# Editing a nanobody against a bacterial toxin

The target is a bacterial toxin, possibly a single domain of it: MRIRLSAAARRDLSGIWSYSAEKWDRAQADRYIRVIADGFDRLAAGTAKSRSADDIRRGYFKLVVGSHVVFYRKGASDVIEVVRILHQQMDFDRHL

The starting nanobody, numbered sequentially along its chain: EVQLVESGGGLVQAGGSLRLSCVASGIELSEFFMAWYRQPPGNERDWVATIIDDKAHYADSVKGRFTVSRDNAKNTLYLQMNSLEPEDTATYYCWDTLRNIWGQGTLVTVSS

A model of the two together, with the target as the first chain:
Amino acid sequence: MRIRLSAAARRDLSGIWSYSAEKWDRAQADRYIRVIADGFDRLAAGTAKSRSADDIRRGYFKLVVGSHVVFYRKGASDVIEVVRILHQQMDFDRHL
Amino acid sequence: EVQLVESGGGLVQAGGSLRLSCVASGIELSEFFMAWYRQPPGNERDWVATIIDDKAHYADSVKGRFTVSRDNAKNTLYLQMNSLEPEDTATYYCWDTLRNIWGQGTLVTVSS
Repeated sequence: MRIRLSAAARRDLSGIWSYSAEKWDRAQADRYIRVIADGFDRLAAGTAKSRSADDIRRGYFKLVVGSHVVFYRKGASDVIEVVRILHQQMDFDRHL
Repeated sequence: EVQLVESGGGLVQAGGSLRLSCVASGIELSEFFMAWYRQPPGNERDWVATIIDDKAHYADSVKGRFTVSRDNAKNTLYLQMNSLEPEDTATYYCWDTLRNIWGQGTLVTVSS
């Protein structure tokens, strides 16, 4: 399966990197982005332990990675569309 | 097969300019989370710049002199290097951060 990031998910990753780089350092920010990207690899490989997120948005799935939740949906032709990447403490209804 | 190929390195006099290219093959460049690193002779790789979506971030040592850009139609990431100094001498690598793919590097030598 192939991963595609929405525009909103790309902005989410940019914010995560920038926050991590300011809070810690750029090497740690890169490492944390790799933690999230490994989650994408598990989704693409079909080995991720993800769950339905229908209770928040019908047809959505979620995967917890680090301190964030990857929200995605399954598209045609084995494409996984990552819609948002939100911190676990966020109100998902407001931000989806 | 997915590859990143850097080019544009060479010998340049101090104060000069070079533009490095990083061309992706086997994939569309994700275009959005890419970085430039450099490895001076005998040293560790140092961060140079990161571009995330349309926002670029630079190491203090290159800020104001280097510019990252990309051309999605050509599947290419660029590093424009101006006002080059001898301490900029290094092998320059592009990195697709999300895919964890590194290019082979292109050598830049800045002479006094």

All structures and binding outcomes here are computed predictions, not measurements.

## Variant 1: I52→L/N100→I

The binder's I52, in CDR2, rests against target S14 and W17, while its N100, in CDR3, meets target R34. By the model, the variant is far less likely to bind than the start, which remains the running best. No reliable pose emerges, so contacts cannot explain the loss or separate the edits.

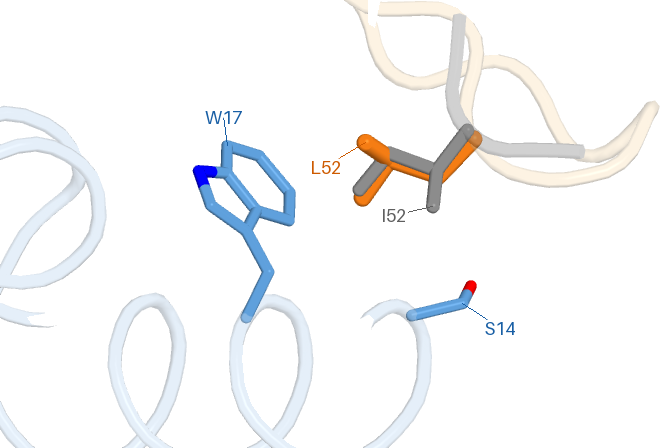
I52→L beside target S14 and W17, with the old side chain gray, the new one orange and target residues blue. Only one of the repeated predictions is pictured each time, with dashes for its possible hydrogen bonds; the text follows the consensus of the predictions, so the two can differ.

## Variant 2: H57→F/R99→E

H57 in CDR2 lies against target W17, and R99 in CDR3 grazes target R34. The pair is computed to be unfavorable and is dropped. F57 keeps the tryptophan contact, and E99 still only brushes the arginine, forming no salt bridge despite its opposite charge. Losing histidine's polar ring may matter, but neither edit is isolated.

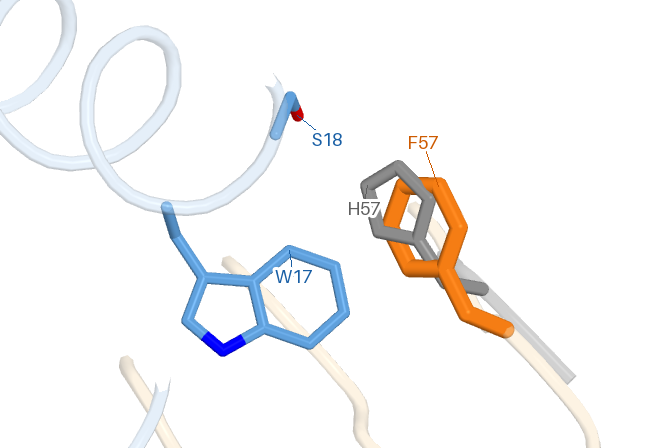
H57→F with target W17 and S18.

## Variant 3: F33→M/L98→Y

The binder's F33, in CDR1, contacts target W17 and I33. Its L98, in CDR3, touches target L13 and hydrogen-bonds through the backbone to target R34. The model makes this variant less likely to bind. M33 keeps the same partners, but Y98 moves to target A37 and F40, and binder positions 97 and 98 lose their backbone bonds to R34. The larger ring may displace the loop.

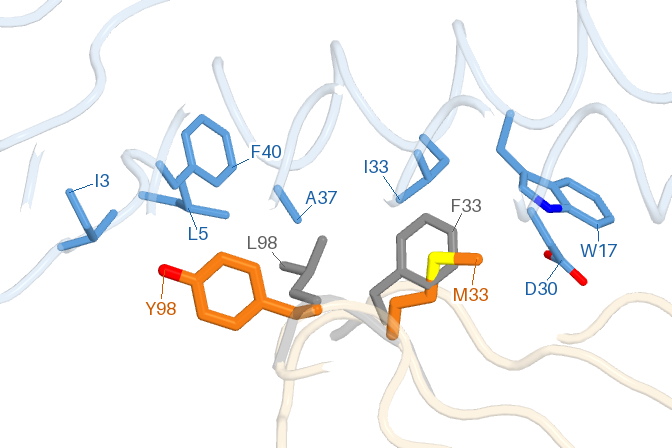
L98→Y and F33→M near target W17, I33, A37 and F40.

## Variant 4: F32→Y/T50→V

F32 in CDR1 has no lasting contact with the target, and T50 in CDR2 touches target W17. Predicted binding is essentially unchanged, so the start stays the running best. Y32 also sits free, while V50, similar in shape to threonine, keeps the W17 contact. The threonine hydroxyl seems dispensable at this stage.

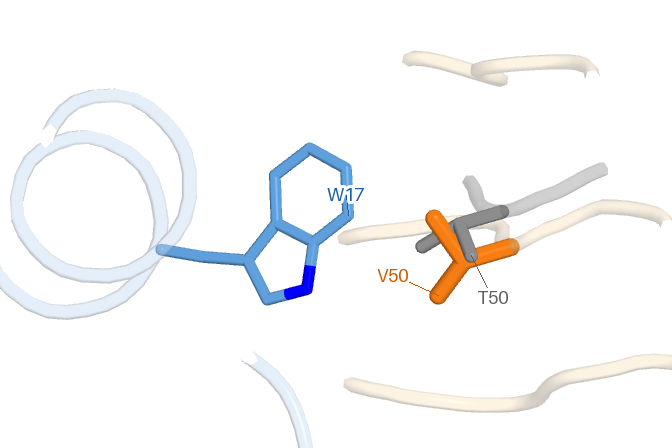
T50→V next to target W17.

## Variant 5: I52→F

This edit replaces the binder isoleucine lying against target S14 and W17. The variant is about as likely to bind, by the model, and is not adopted. F52 touches the same residues, suggesting that this helix surface accommodates a ring without rewarding it.

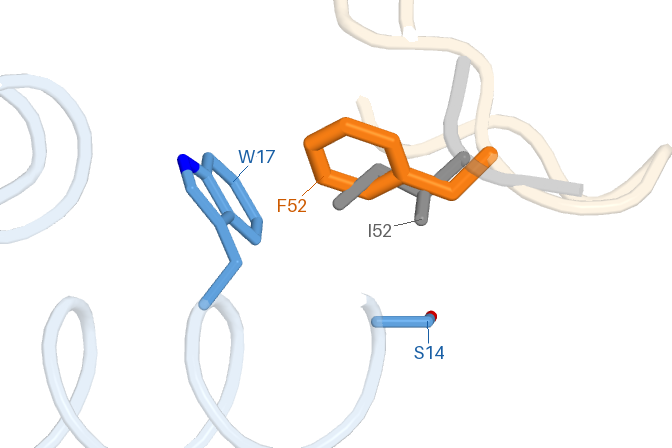
I52→F with target S14 and W17.

## Variant 6: F33→R

The binder's F33 sits against target W17 and I33. Arginine in its place is computed to be strongly unfavorable. The model finds no dependable pose, plausibly because a charged group is costly to bury among nonpolar side chains.

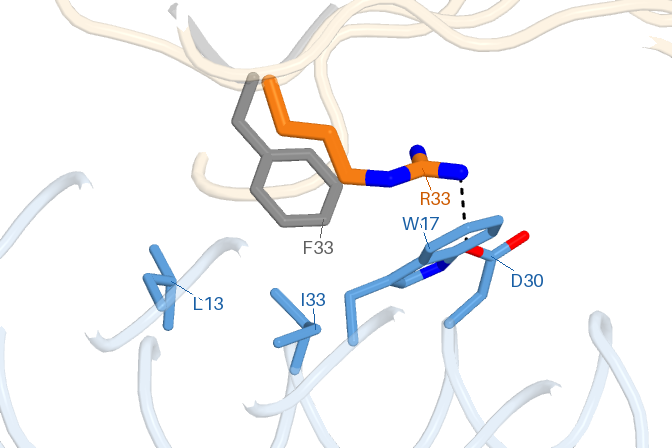
F33→R among target L13, W17, D30 and I33.

## Variant 7: I52→F/H57→N

Both original CDR2 residues touch target W17, and I52 also meets target S14. By the model, binding becomes less likely. N57 still reaches W17, but F52 now contacts only S14. Since I52→F alone is neutral, the cost probably comes from losing the histidine ring, either by itself or in combination with F52.

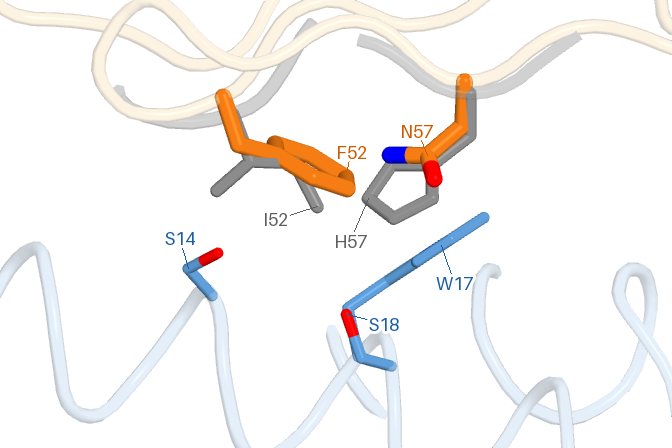
I52→F and H57→N beside target S14, W17 and S18.

## Variant 8: L98→Y/N100→Y

In CDR3, L98 touches target L13 and makes a backbone hydrogen bond to target R34, which N100 also contacts. This pair is computed to be very unfavorable. Both R34 contacts survive, and Y98 reaches target A37 and F40. However, binder T97 loses its backbone bond to R34, and binder W95 leaves target D30. As in variant 3, added bulk may disturb the loop.

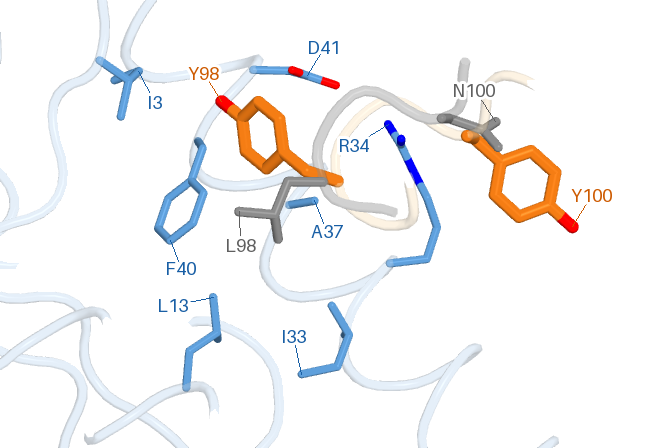
L98→Y and N100→Y near target L13, R34, A37 and F40.

## Variant 9: F33→I

The edit replaces the CDR1 ring that contacts target W17 and I33. The variant is more likely to bind, by the model, and becomes the running best. The binder's new I33 only grazes target I33, so its own contacts do not explain the gain. A smaller side chain may let its neighbors settle closer: binder F32 now meets target R10 and L13, and binder T97 meets target I33.

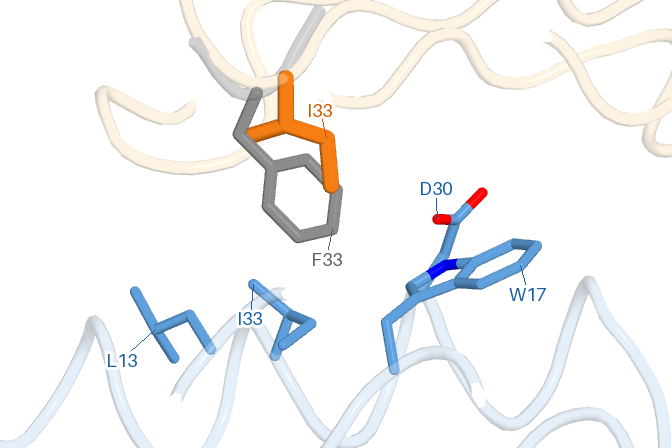
F33→I among target L13, W17, D30 and I33.

## Variant 10: F32→Y/R99→S

In the running best, F32 lies against target R10 and L13, while R99 skims target R34. The model rates this variant much less likely to bind. Y32 loses its hold on the target, S99 remains marginal, and binder T97 parts from target I33. The added hydroxyl may be harder to accommodate now that position 32 is in the interface, though R99→S could contribute.

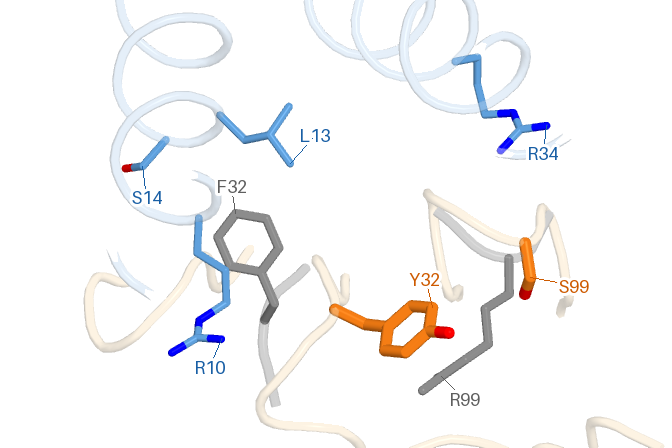
F32→Y and R99→S with target R10, L13, S14 and R34.

## Variant 11: D53→L/T97→I

D53 in CDR2 forms a salt bridge with target R10. T97 in CDR3 touches target I33 and bonds through its backbone to target R34. Together the edits are computed to be favorable, and both enter the running best. L53 gives up the salt bridge and only brushes target R10 and S14. I97 keeps the backbone bond and nestles against target D30, I33 and R34. That broader nonpolar surface is a plausible source of the gain, but neither edit is tested alone.

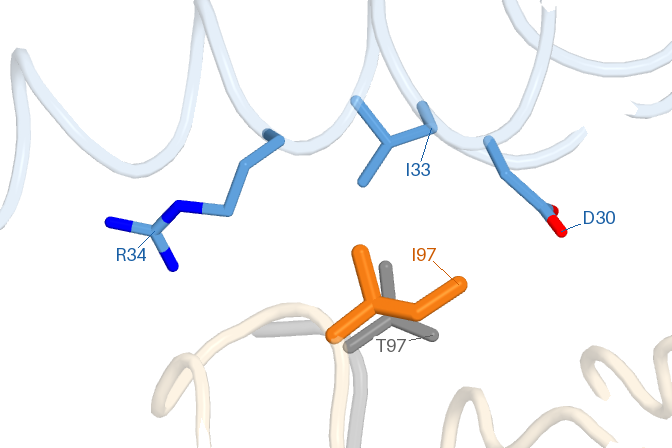
T97→I with target D30, I33 and R34.

## Variant 12: F32→Y/L98→P

The binder's F32 contacts target R10 and L13, and its L98 makes a backbone hydrogen bond to target R34. Binding is far less likely by the model. Yet Y32 keeps its partners and adds target L5, and P98 retains the bond. The contacts leave the loss unexplained; proline's rigidity or a partly buried tyrosine hydroxyl could be responsible.

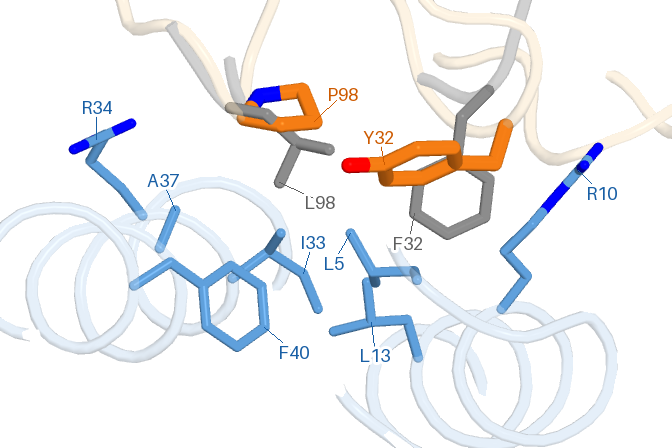
F32→Y and L98→P near target L5, R10, L13 and R34.

## Variant 13: L53→I

The binder's L53 makes only glancing contact with target R10 and S14. Its isomer is computed to be neutral, so leucine stays. I53 has no consistent target partner, suggesting that this position contributes little directly in the current pose.

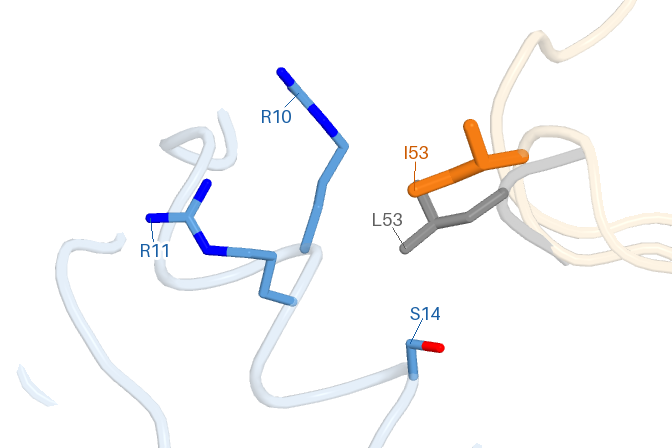
L53→I beside target R10, R11 and S14.

## Variant 14: I33→T/L98→E

Binder I33 now rests against target I33, and binder L98 has its backbone bond to target R34. The combination is computed to be highly unfavorable. The pose shifts, with T33 grazing target R10 and L13. E98 leaves R34, forms a salt bridge with R10 and hydrogen-bonds to the backbone of target L5, a strand residue. These polar links apparently cannot offset the disruption, which also separates binder F32 from L13 and binder T50 and I97 from target D30.

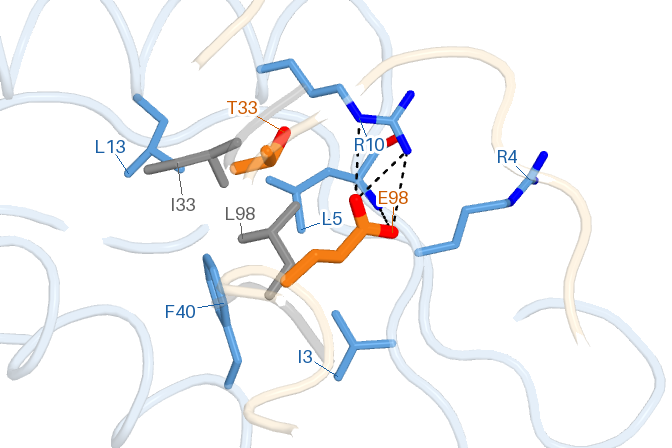
L98→E and I33→T near target L5, R10 and L13, with the old binder overlaid on the new pose.

## Variant 15: I33→R

This edit replaces the binder isoleucine that touches target I33. By the model, the result is much less likely to bind. R33 lies against target R10, bringing like charges together, while binder F32 loses R10 and binder T50 loses its hydrogen bond to target D30. Repulsion and crowding are likely causes, consistent with variant 6.

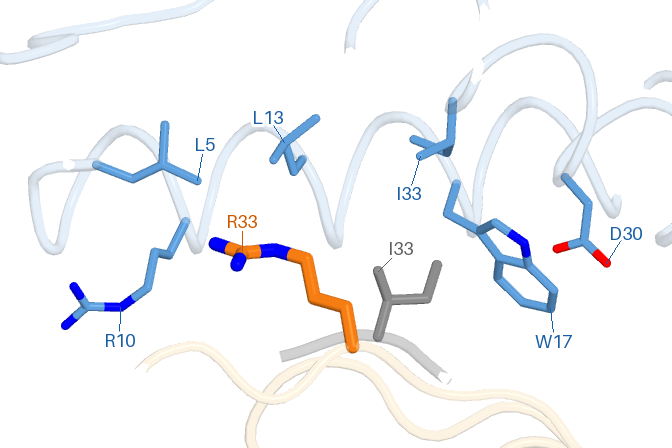
I33→R among target R10, L13, W17, D30 and I33.

## Variant 16: I33→L

Again the starting point is the contact between binder I33 and target I33. The computed outcome is about level, and isoleucine is retained. L33 touches that partner only lightly. Modest size and nonpolar character seem to matter more here than where the side chain branches.

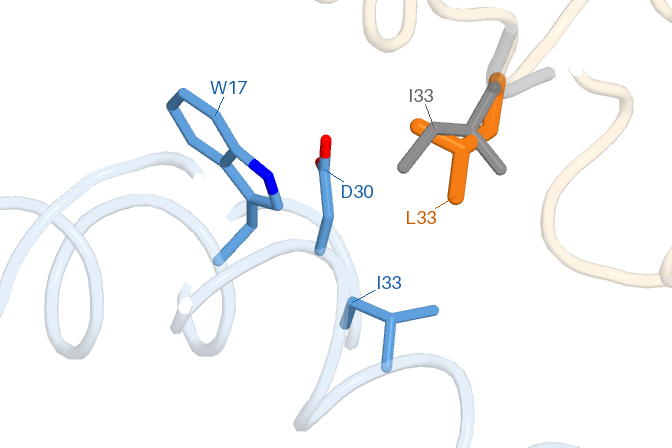
I33→L with target W17, D30 and I33.

## Variant 17: K55→F/W95→Y

K55 in CDR2 has no persistent target contact, and W95 in CDR3 leans on target R34. The variant is more likely to bind, by the model, and becomes the running best. F55 covers target R10, R11 and S14, while Y95 hydrogen-bonds to R34. The pose shifts: binder I52 and L53 reach target L13, binder F32 leaves R10 and L13, and binder Y37 loses its hydrogen bond to target D30. Both a ring against arginine side chains and a new hydrogen bond could help, so the credit cannot be divided.

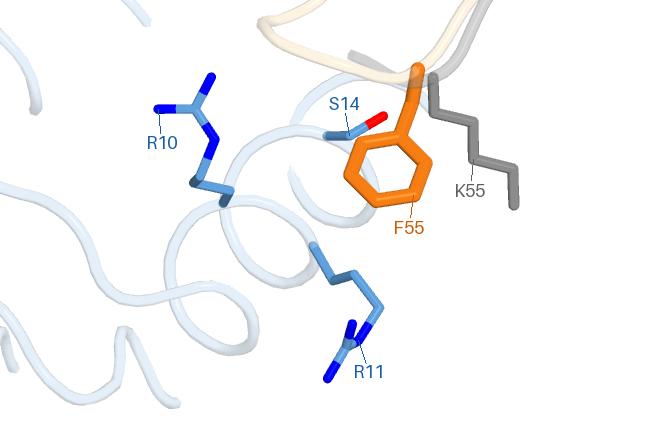
K55→F beside target R10, R11 and S14, with the old binder overlaid on the new pose.

## The resulting design

Variant 17 is the overall best, carrying F33→I, D53→L, K55→F, W95→Y and T97→I. It has a confidently modelled interface and is predicted to be far more likely to bind than the start.

Its sequence: EVQLVESGGGLVQAGGSLRLSCVASGIELSEFIMAWYRQPPGNERDWVATIILDFAHYADSVKGRFTVSRDNAKNTLYLQMNSLEPEDTATYYCYDILRNIWGQGTLVTVSS

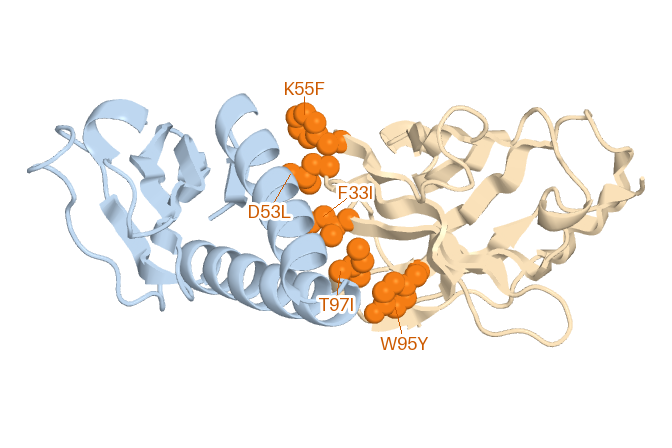
The whole final complex, with the target pale blue, the binder pale orange and side chains that differ from the start as orange spheres.

## What the target wants from a binder

The predictions favor largely nonpolar coverage of the target's helices, edged with polar contacts. Binder W47, T50, I52 and H57 surround target W17, with H57 also hydrogen-bonding to target S14. Position 50 tolerates valine and 52 phenylalanine, but both variants replacing H57 fare worse. Binder L53 and F55 cover the region around target R10, while binder E31 and D54 form salt bridges to that arginine, despite the like charge of binder R70 nearby.

At binder position 33, facing target I33, the model prefers a compact aliphatic side chain, isoleucine or leucine. In CDR3, it favors Y95 and the backbone of I97 hydrogen-bonding to target R34, with L98 against target A37. The support for positions 53, 55, 95 and 97 comes from paired edits.

The clearest thing to avoid is arginine at binder position 33. Tyrosine, proline or glutamate at 98, replacements at 99 or 100, and tyrosine at 32 once it meets the target also accompany predicted losses, although always alongside another edit.